User: What is the target, and where does the binder sit on it?

Expert: It is an HPt domain-containing protein from Bdellovibrionota, possibly just one domain of it. The small helical binder starts with its third and fourth helices against a helical face that mixes charged and nonpolar side chains. All structures and effects on binding here are computed judgments of a modelled interface, not measurements.

User: The target sequence is: MSEFDLKIKEFIEELGGFAETAERTLAEIEKDLLGNKEKFSVFFERMVAIRGTAQQLNLPAVAQIAKLGEEISVKARTAETRPQIRKCVGSLWDALTTIKYLLEHYTEKTTEEQDILVHRLEATLKAMGGARPSVDASEIDQLLKQRR

The starting binder, our first baseline, is: SAALSEAELEAKLEEFFVARFGDFFNDEDDDDIAAAIAELLDGLDDDALEKFMFYFRRFIRYFYKHADKEQRRQLFTLYLVFRPAYDERYYDAQ

Structure prediction before any mutation:
């Protein structure tokens, strides 16, 4: 194993540690969504660390998902209702689950199906973290029905 | 309404996942699992669907911990298959 491969393995293990801390933080937030909003800053800091290290390792999918996790964490801290916070938390679990998968399989080629599904996840996460669309619930229901 | 209580939904989901993902780890056909999940999702209102996704994510994390590498790939693919149905019911950002 080359010196470069050993450095990559060390950074992958470090990323795993960041993801573990982020996982524990999300679990704590779920116990009291309104009372634990400040802990989104801890999650945010872990996503920043994951993004920076993933960029150094040329893991662009991990870096992109971590960046989206940063944006959603900021939004979650400003959310005012439990349902709004809960949607953010669910999206952060999706991001974290995907980051952990990609890190565990970083030497393997993903399938075409997985690539498509990951890109759809990224689009969903981007919408959650970006400017909120001006669409009411009935329009969302209509859009969902039309796409089926 | 016929809406399930949180305890009833959790018990139903635990029974479903133990039966289906236990077999999944034994290389059962994941198309049968996907069909069973799709049928369950079709019967849920929006509140029950949100609770389902909460427990689904929880059970995926649990079984992922015990799965081998190929089972993890299959489980991750299954997890992502059901996100489009969820997103299509709430919001499609594409």
């Amino acid at each position: 194993m080359s010196e470069f491969d050993l450095k990559i393995k060390e950074f992958i293990e470090e990323l795993g540690g960041f993801a573990e801390t982020a996982e524990r933080t999300l679990a704590e937030i779920e116990k009291d969504l309104l009372g634990n909003k400040e802990k989104f800053s801890v999650f945010f800091e872990r996503m920043v660390a994951i993004r920076g290290t993933a960029q150094q390792l040329n893991l662009p999918a991990v870096a992109q998902i971590a960046k989206l996790g940063e944006e959603i964490s900021v939004k979650a801290r400003t959310a005012e209702t439990r349902p709004q916070i809960r949607k953010c938390v669910g999206s952060l679990w999706d991001a974290l689950t995907t980051i952990k998968y990609l890190l565990e399989h970083y030497t393997e080629k993903t399938t075409e199906e997985q690539d498509i599904l990951v890109h759809r996840l990224e689009a969903t996460l981007k919408a959650m973290g970006g400017a909120r669309p001006s669409v009411d619930a009935s329009e969302i229901d209509q859009l969902l029905k039309q796409r089926r | 309404s016929a809406a399930l209580s949180e305890a009833e939904l959790e018990a139903k989901l635990e029974e479903f996942f133990v039966a289906r993902f236990g077999d999944f780890f034994n290389d059962e056909d994941d198309d049968d699992i996907a069909a069973a999940i799709a049928e369950l999702l079709d019967g849920l209102d929006d509140d029950a669907l949100e609770k389902f996704m909460f427990y689904f994510r929880r059970f995926i994390r649990y079984f992922y911990k015990h799965a081998d590498k190929e089972q993890r790939r299959q489980l991750f693919t299954l997890y992502l298959v059901f996100r489009p149905a969820y997103d299509e019911r709430y919001y499609d950002a594409q």

Each round changes the baseline, the best binder so far. What does Arg61Ser do?

Expert: The binder's Arg61, in helix 3, lies against the target's Trp93. The change is disfavored by the calculation, and no reliable pose emerges. Serine is probably too short to cover the indole ring.

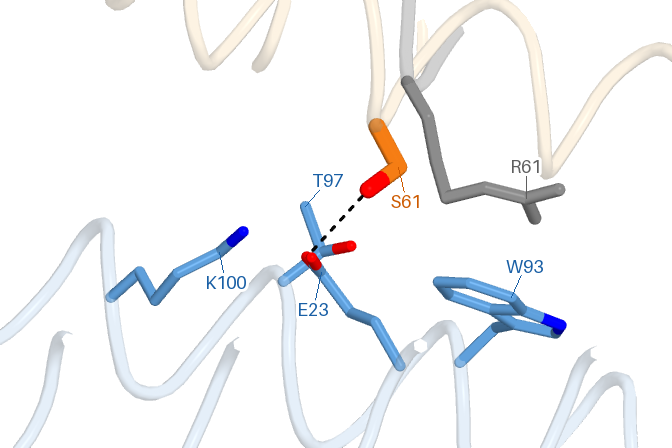
Arg61Ser near target Glu23 and Trp93, with the old side chain gray, the new one orange and target residues blue. In every panel, a dashed line is a polar contact in that particular model; the text follows the consensus of the predictions, so the two can differ.

User: What about Glu50Arg/Pro84Lys?

Expert: Glu50, in helix 3, forms a salt bridge with the target's Arg86, while Pro84, in helix 4, has no steady partner. The calculation disfavors the pair and leaves the pose uncertain. Arg50 might repel target Arg86, and Lys84 the nearby target Arg120, but their effects cannot be separated.

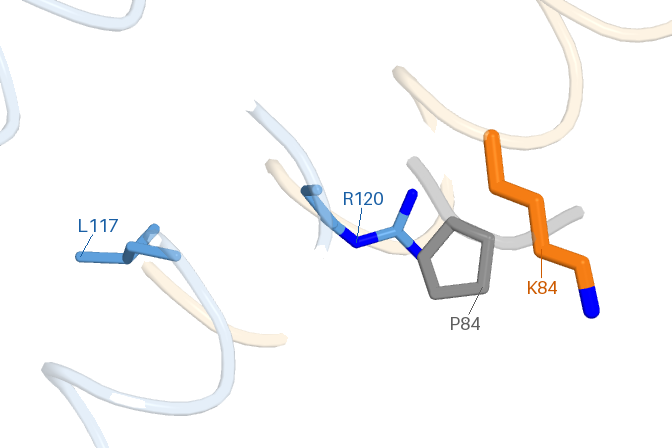
Pro84Lys near target Leu117 and Arg120.

User: And Leu80Met/Pro84Ile?

Expert: Leu80, in helix 4, rests on the target's Leu117, and Pro84 makes no lasting contact. This pair is favored and becomes the baseline. The pose shifts: Met80 keeps the Leu117 contact, Ile84 meets target Arg120, and binder Arg73 settles against target Tyr101. Added packing or removing proline from a helix may help, though neither change is tested alone.

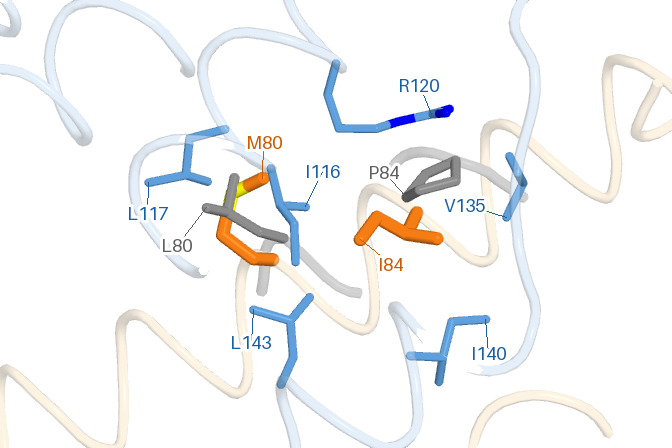
Leu80Met/Pro84Ile near target Leu117, Arg120 and Ile140, with the old binder laid onto the new pose.

User: How does Phe76Arg/Asp92Leu fare?

Expert: Both are in helix 4, where Phe76 presses on the target's Thr98 and Tyr101, and Asp92 has no regular contact. The result is strongly disfavored, with no dependable pose. Trading a packed ring for a charge is the likelier cause, although Leu92 may contribute.

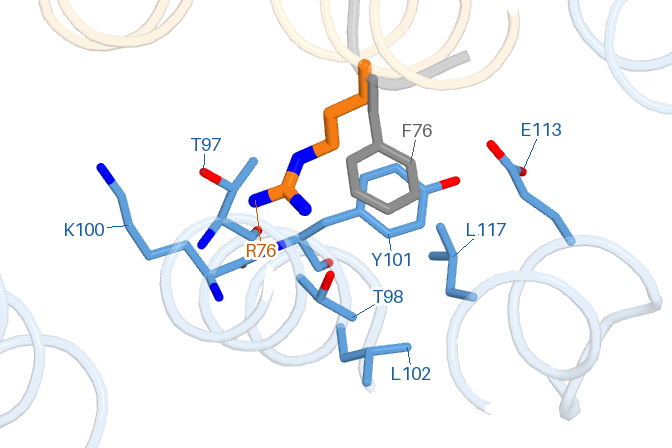
Phe76Arg near target Thr98 and Tyr101, with the variant laid onto the earlier design's pose.

User: What happens with Asp32Ala?

Expert: Asp32, in helix 2, has no steady hold on the target. The calculation is essentially indifferent, so the baseline stays. Alanine finds no partner either, suggesting that this charge matters little to the interface.

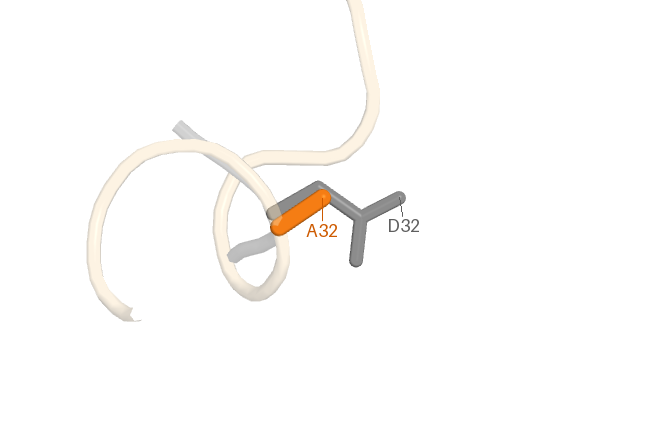
Asp32Ala, with no target residue close enough to be drawn.

User: And Arg61Met?

Expert: This again replaces the arginine on the target's Trp93. It is disfavored, and the binder cannot be placed reliably. Methionine is long and flexible, so reach alone seems insufficient. Arginine's flat, positive tip may be what suits a tryptophan with target Glu23 nearby.

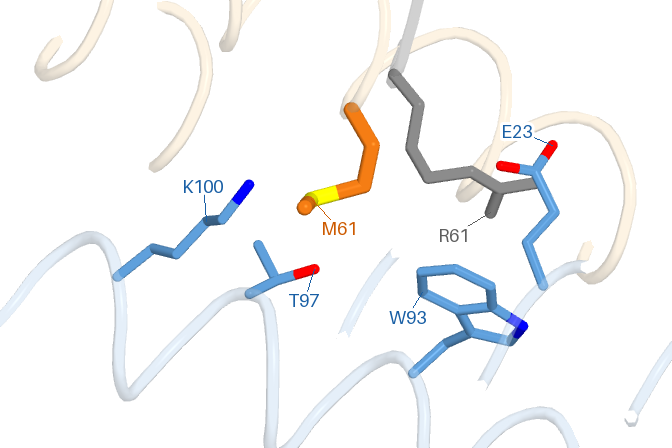
Arg61Met near target Glu23 and Trp93.

User: What does Asp30Ser do?

Expert: Asp30, in helix 2, makes no consistent target contact in this baseline. The change is about neutral and is not kept. The pose moves, but serine gains no partner.

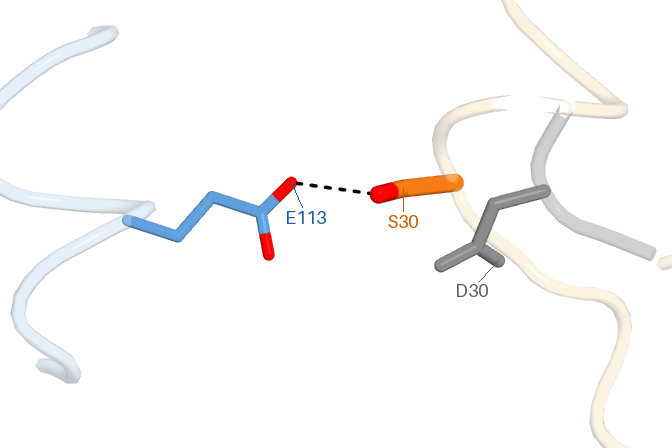
Asp30Ser near target Glu113, with the old binder laid onto the new pose.

User: How about Met80His/Asp87Tyr?

Expert: In helix 4, Met80 lies on the target's Leu117, and Asp87 only grazes its Thr124. The calculation disfavors this combination and yields no trustworthy pose. Polar histidine may suit leucine poorly, or bulky tyrosine may crowd the interface.

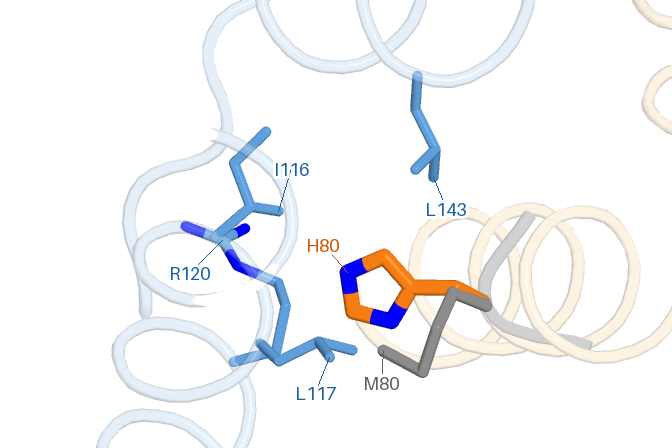
Met80His near target Ile116, Leu117 and Leu143.

User: And Gln94His?

Expert: Gln94 is the binder's terminal residue, in a loop without steady target contact. The calculation sees little difference, and the baseline stands. Although the pose shifts, histidine is likewise unengaged.

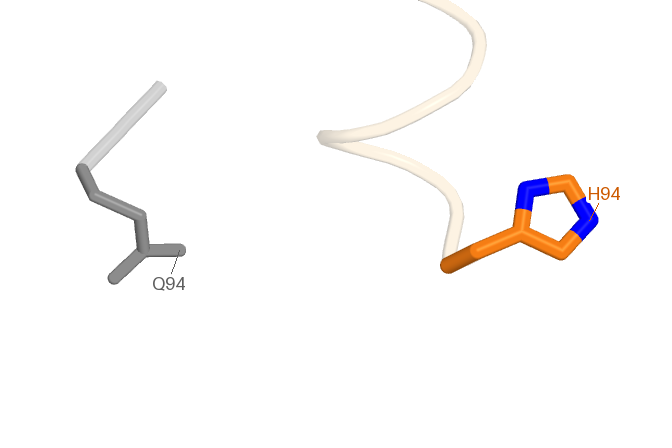
Gln94His, with the old binder laid onto the new pose and no target residue close enough to be drawn.

User: What about Ile84Val?

Expert: Ile84 leans on the target's Arg120. Shortening it is neither favored nor disfavored, so isoleucine stays. Valine keeps that contact, suggesting that either branched side chain serves. Elsewhere, binder Phe54 meets target Arg86 and binder Arg61 pairs with target Glu30, without a clear predicted benefit.

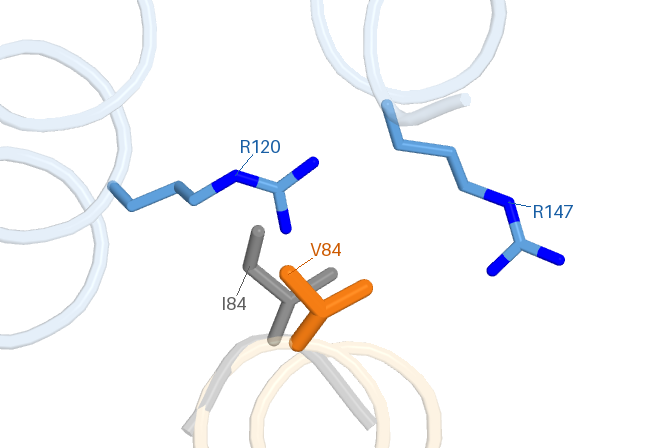
Ile84Val near target Arg120 and Arg147, with the old binder laid onto the new pose.

User: What comes of Arg73His/Asp92Glu?

Expert: Arg73, in helix 4, touches the target's Tyr101 and forms a salt bridge with its Glu108, while Asp92 has no steady partner. The pair is disfavored. His73 keeps the Tyr101 packing and hydrogen bonds to target Tyr101 and Glu113, and Glu92 stays free. The binder also gains contacts with target Leu143, Leu144 and Arg148. However, the salt bridge goes, as does binder Tyr79's hydrogen bond to the backbone of target Asp94, and these losses may outweigh the gains.

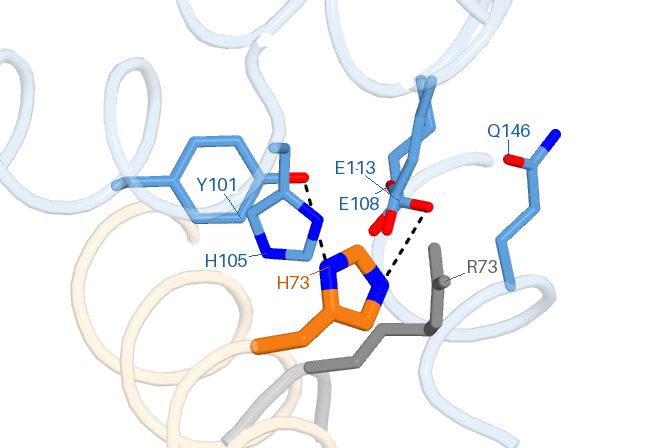
Arg73His near target Tyr101, Glu108 and Glu113.

User: And Arg61Tyr/Lys69Ala?

Expert: Arg61 covers the target's Trp93, and Lys69, in helix 4, touches its His105. The calculation strongly disfavors the pair, leaving no credible pose. Like serine and methionine, tyrosine lacks arginine's charge, but trimming Lys69 could share the blame.

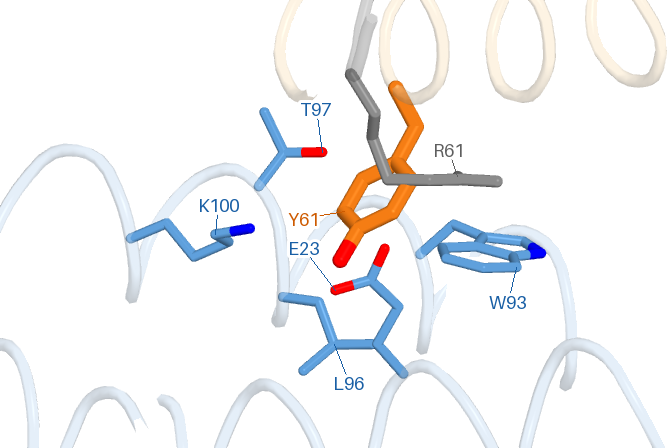
Arg61Tyr near target Glu23, Trp93 and Lys100.

User: What does Phe76Tyr do?

Expert: Phe76 sits against the target's Thr98 and Tyr101. Adding a hydroxyl is strongly favored by the calculation, giving a new baseline. Tyr76 retains both contacts, reaches target Thr97 and Glu113, and hydrogen bonds to Thr98. Keeping the ring while engaging a polar neighbor probably explains the gain, and fits the result with Arg76, which has no ring. Elsewhere, binder Glu50 regains its salt bridge with target Arg86, while binder Arg57 lets go of target Gly90 and Asp94.

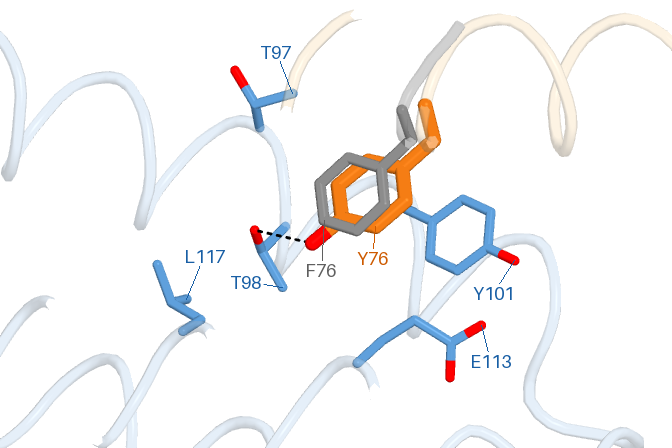
Phe76Tyr near target Thr97, Thr98, Tyr101 and Glu113.

User: How does Thr77Ser/Tyr91Phe fare?

Expert: In helix 4, Thr77 contacts the target's Leu143, and Tyr91 its Lys87. These small trims are heavily disfavored. The pose shifts, Ser77 loses its contact, and Phe91 merely brushes target Arg132. Binder Arg57 returns to target Gly90 but leaves Trp93, and the salt bridges from binder Glu50 and Arg61 to target Arg86 and Glu23 break. The missing methyl, the missing hydroxyl or both may have helped set the binder's position.

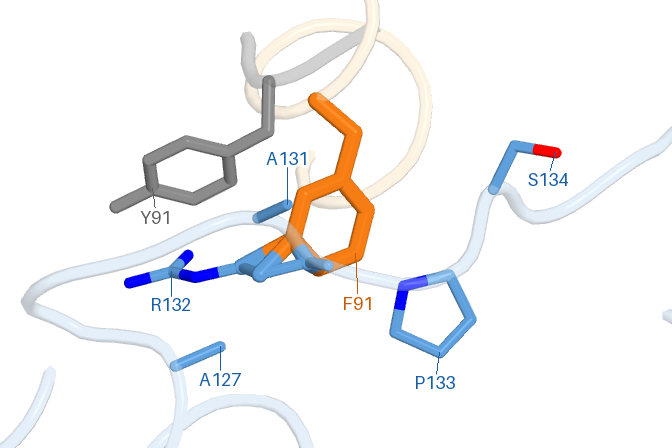
Tyr91Phe near target Arg132 and Pro133, with the old binder laid onto the new pose.

User: What about Phe54Val/Glu88Ile?

Expert: Phe54, in helix 3, has no steady target contact, and Glu88, in helix 4, lies against the target's Val135. The calculation favors the pair, which is carried forward. Val54 just skims target Glu30, while Ile88 covers target Val135 and Ala137. Binder Asp87 and Tyr91 also close onto Val135, though binder Tyr90 loses a hydrogen bond to target Arg86. Isoleucine plausibly suits this nonpolar patch better than glutamate, but Val54 may contribute too.

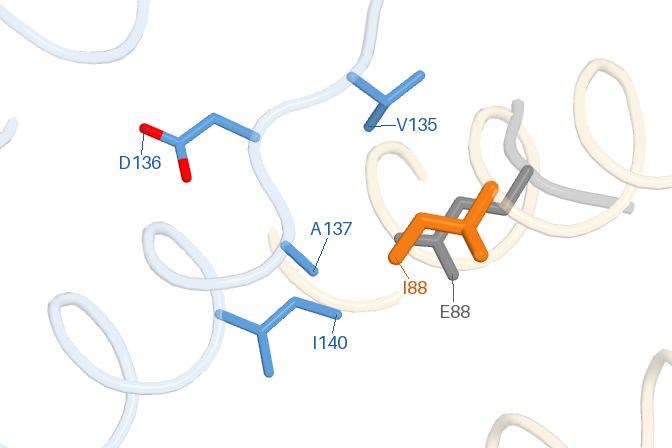
Glu88Ile near target Val135, Ala137 and Ile140.

User: Which design is best overall?

Expert: The one carrying Phe54Val/Phe76Tyr/Leu80Met/Pro84Ile/Glu88Ile. It is strongly favored over the start, and its interface is predicted with confidence.

Its sequence is: SAALSEAELEAKLEEFFVARFGDFFNDEDDDDIAAAIAELLDGLDDDALEKFMVYFRRFIRYFYKHADKEQRRQLYTLYMVFRIAYDIRYYDAQ

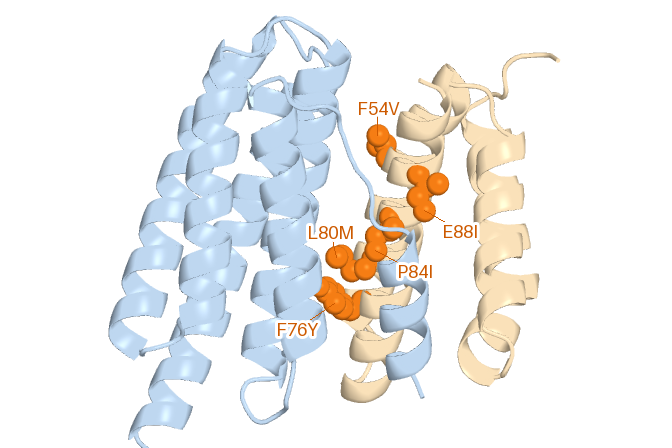
The whole final complex, with the target pale blue, the binder pale orange and side chains that differ from the start as orange spheres.

User: So what does this target want from a binder?

Expert: Most clearly, the predictions favor tyrosine at binder position 76, packed against target Tyr101 and hydrogen bonded to Thr98, and arginine at 61, lying on target Trp93 and paired with Glu23.

Further along helix 4, they favor branched nonpolar side chains: isoleucine or valine at 84 against target Arg120, and isoleucine at 88 against target Val135 and Ala137. Both isoleucines arrived alongside other changes, so their individual worth is less certain, and Met80 has no steady contact in the final model.

Polar contacts complete the modelled interface. Binder Glu50 pairs with target Arg86, Tyr79 and Arg83 engage target Asp94, and Lys69 and Arg72 meet target Glu108 and Glu104. Binder Asp30, though replaceable earlier, ends up paired with target Arg147 and Arg148, while changes at binder positions 32 and 94 make little difference.

The predictions argue against replacing Arg61. On evidence from paired changes only, they also discourage positive charges at 50, 76 or 84, histidine at 73 or 80, tyrosine at 87, and trimming Lys69, Thr77 or Tyr91.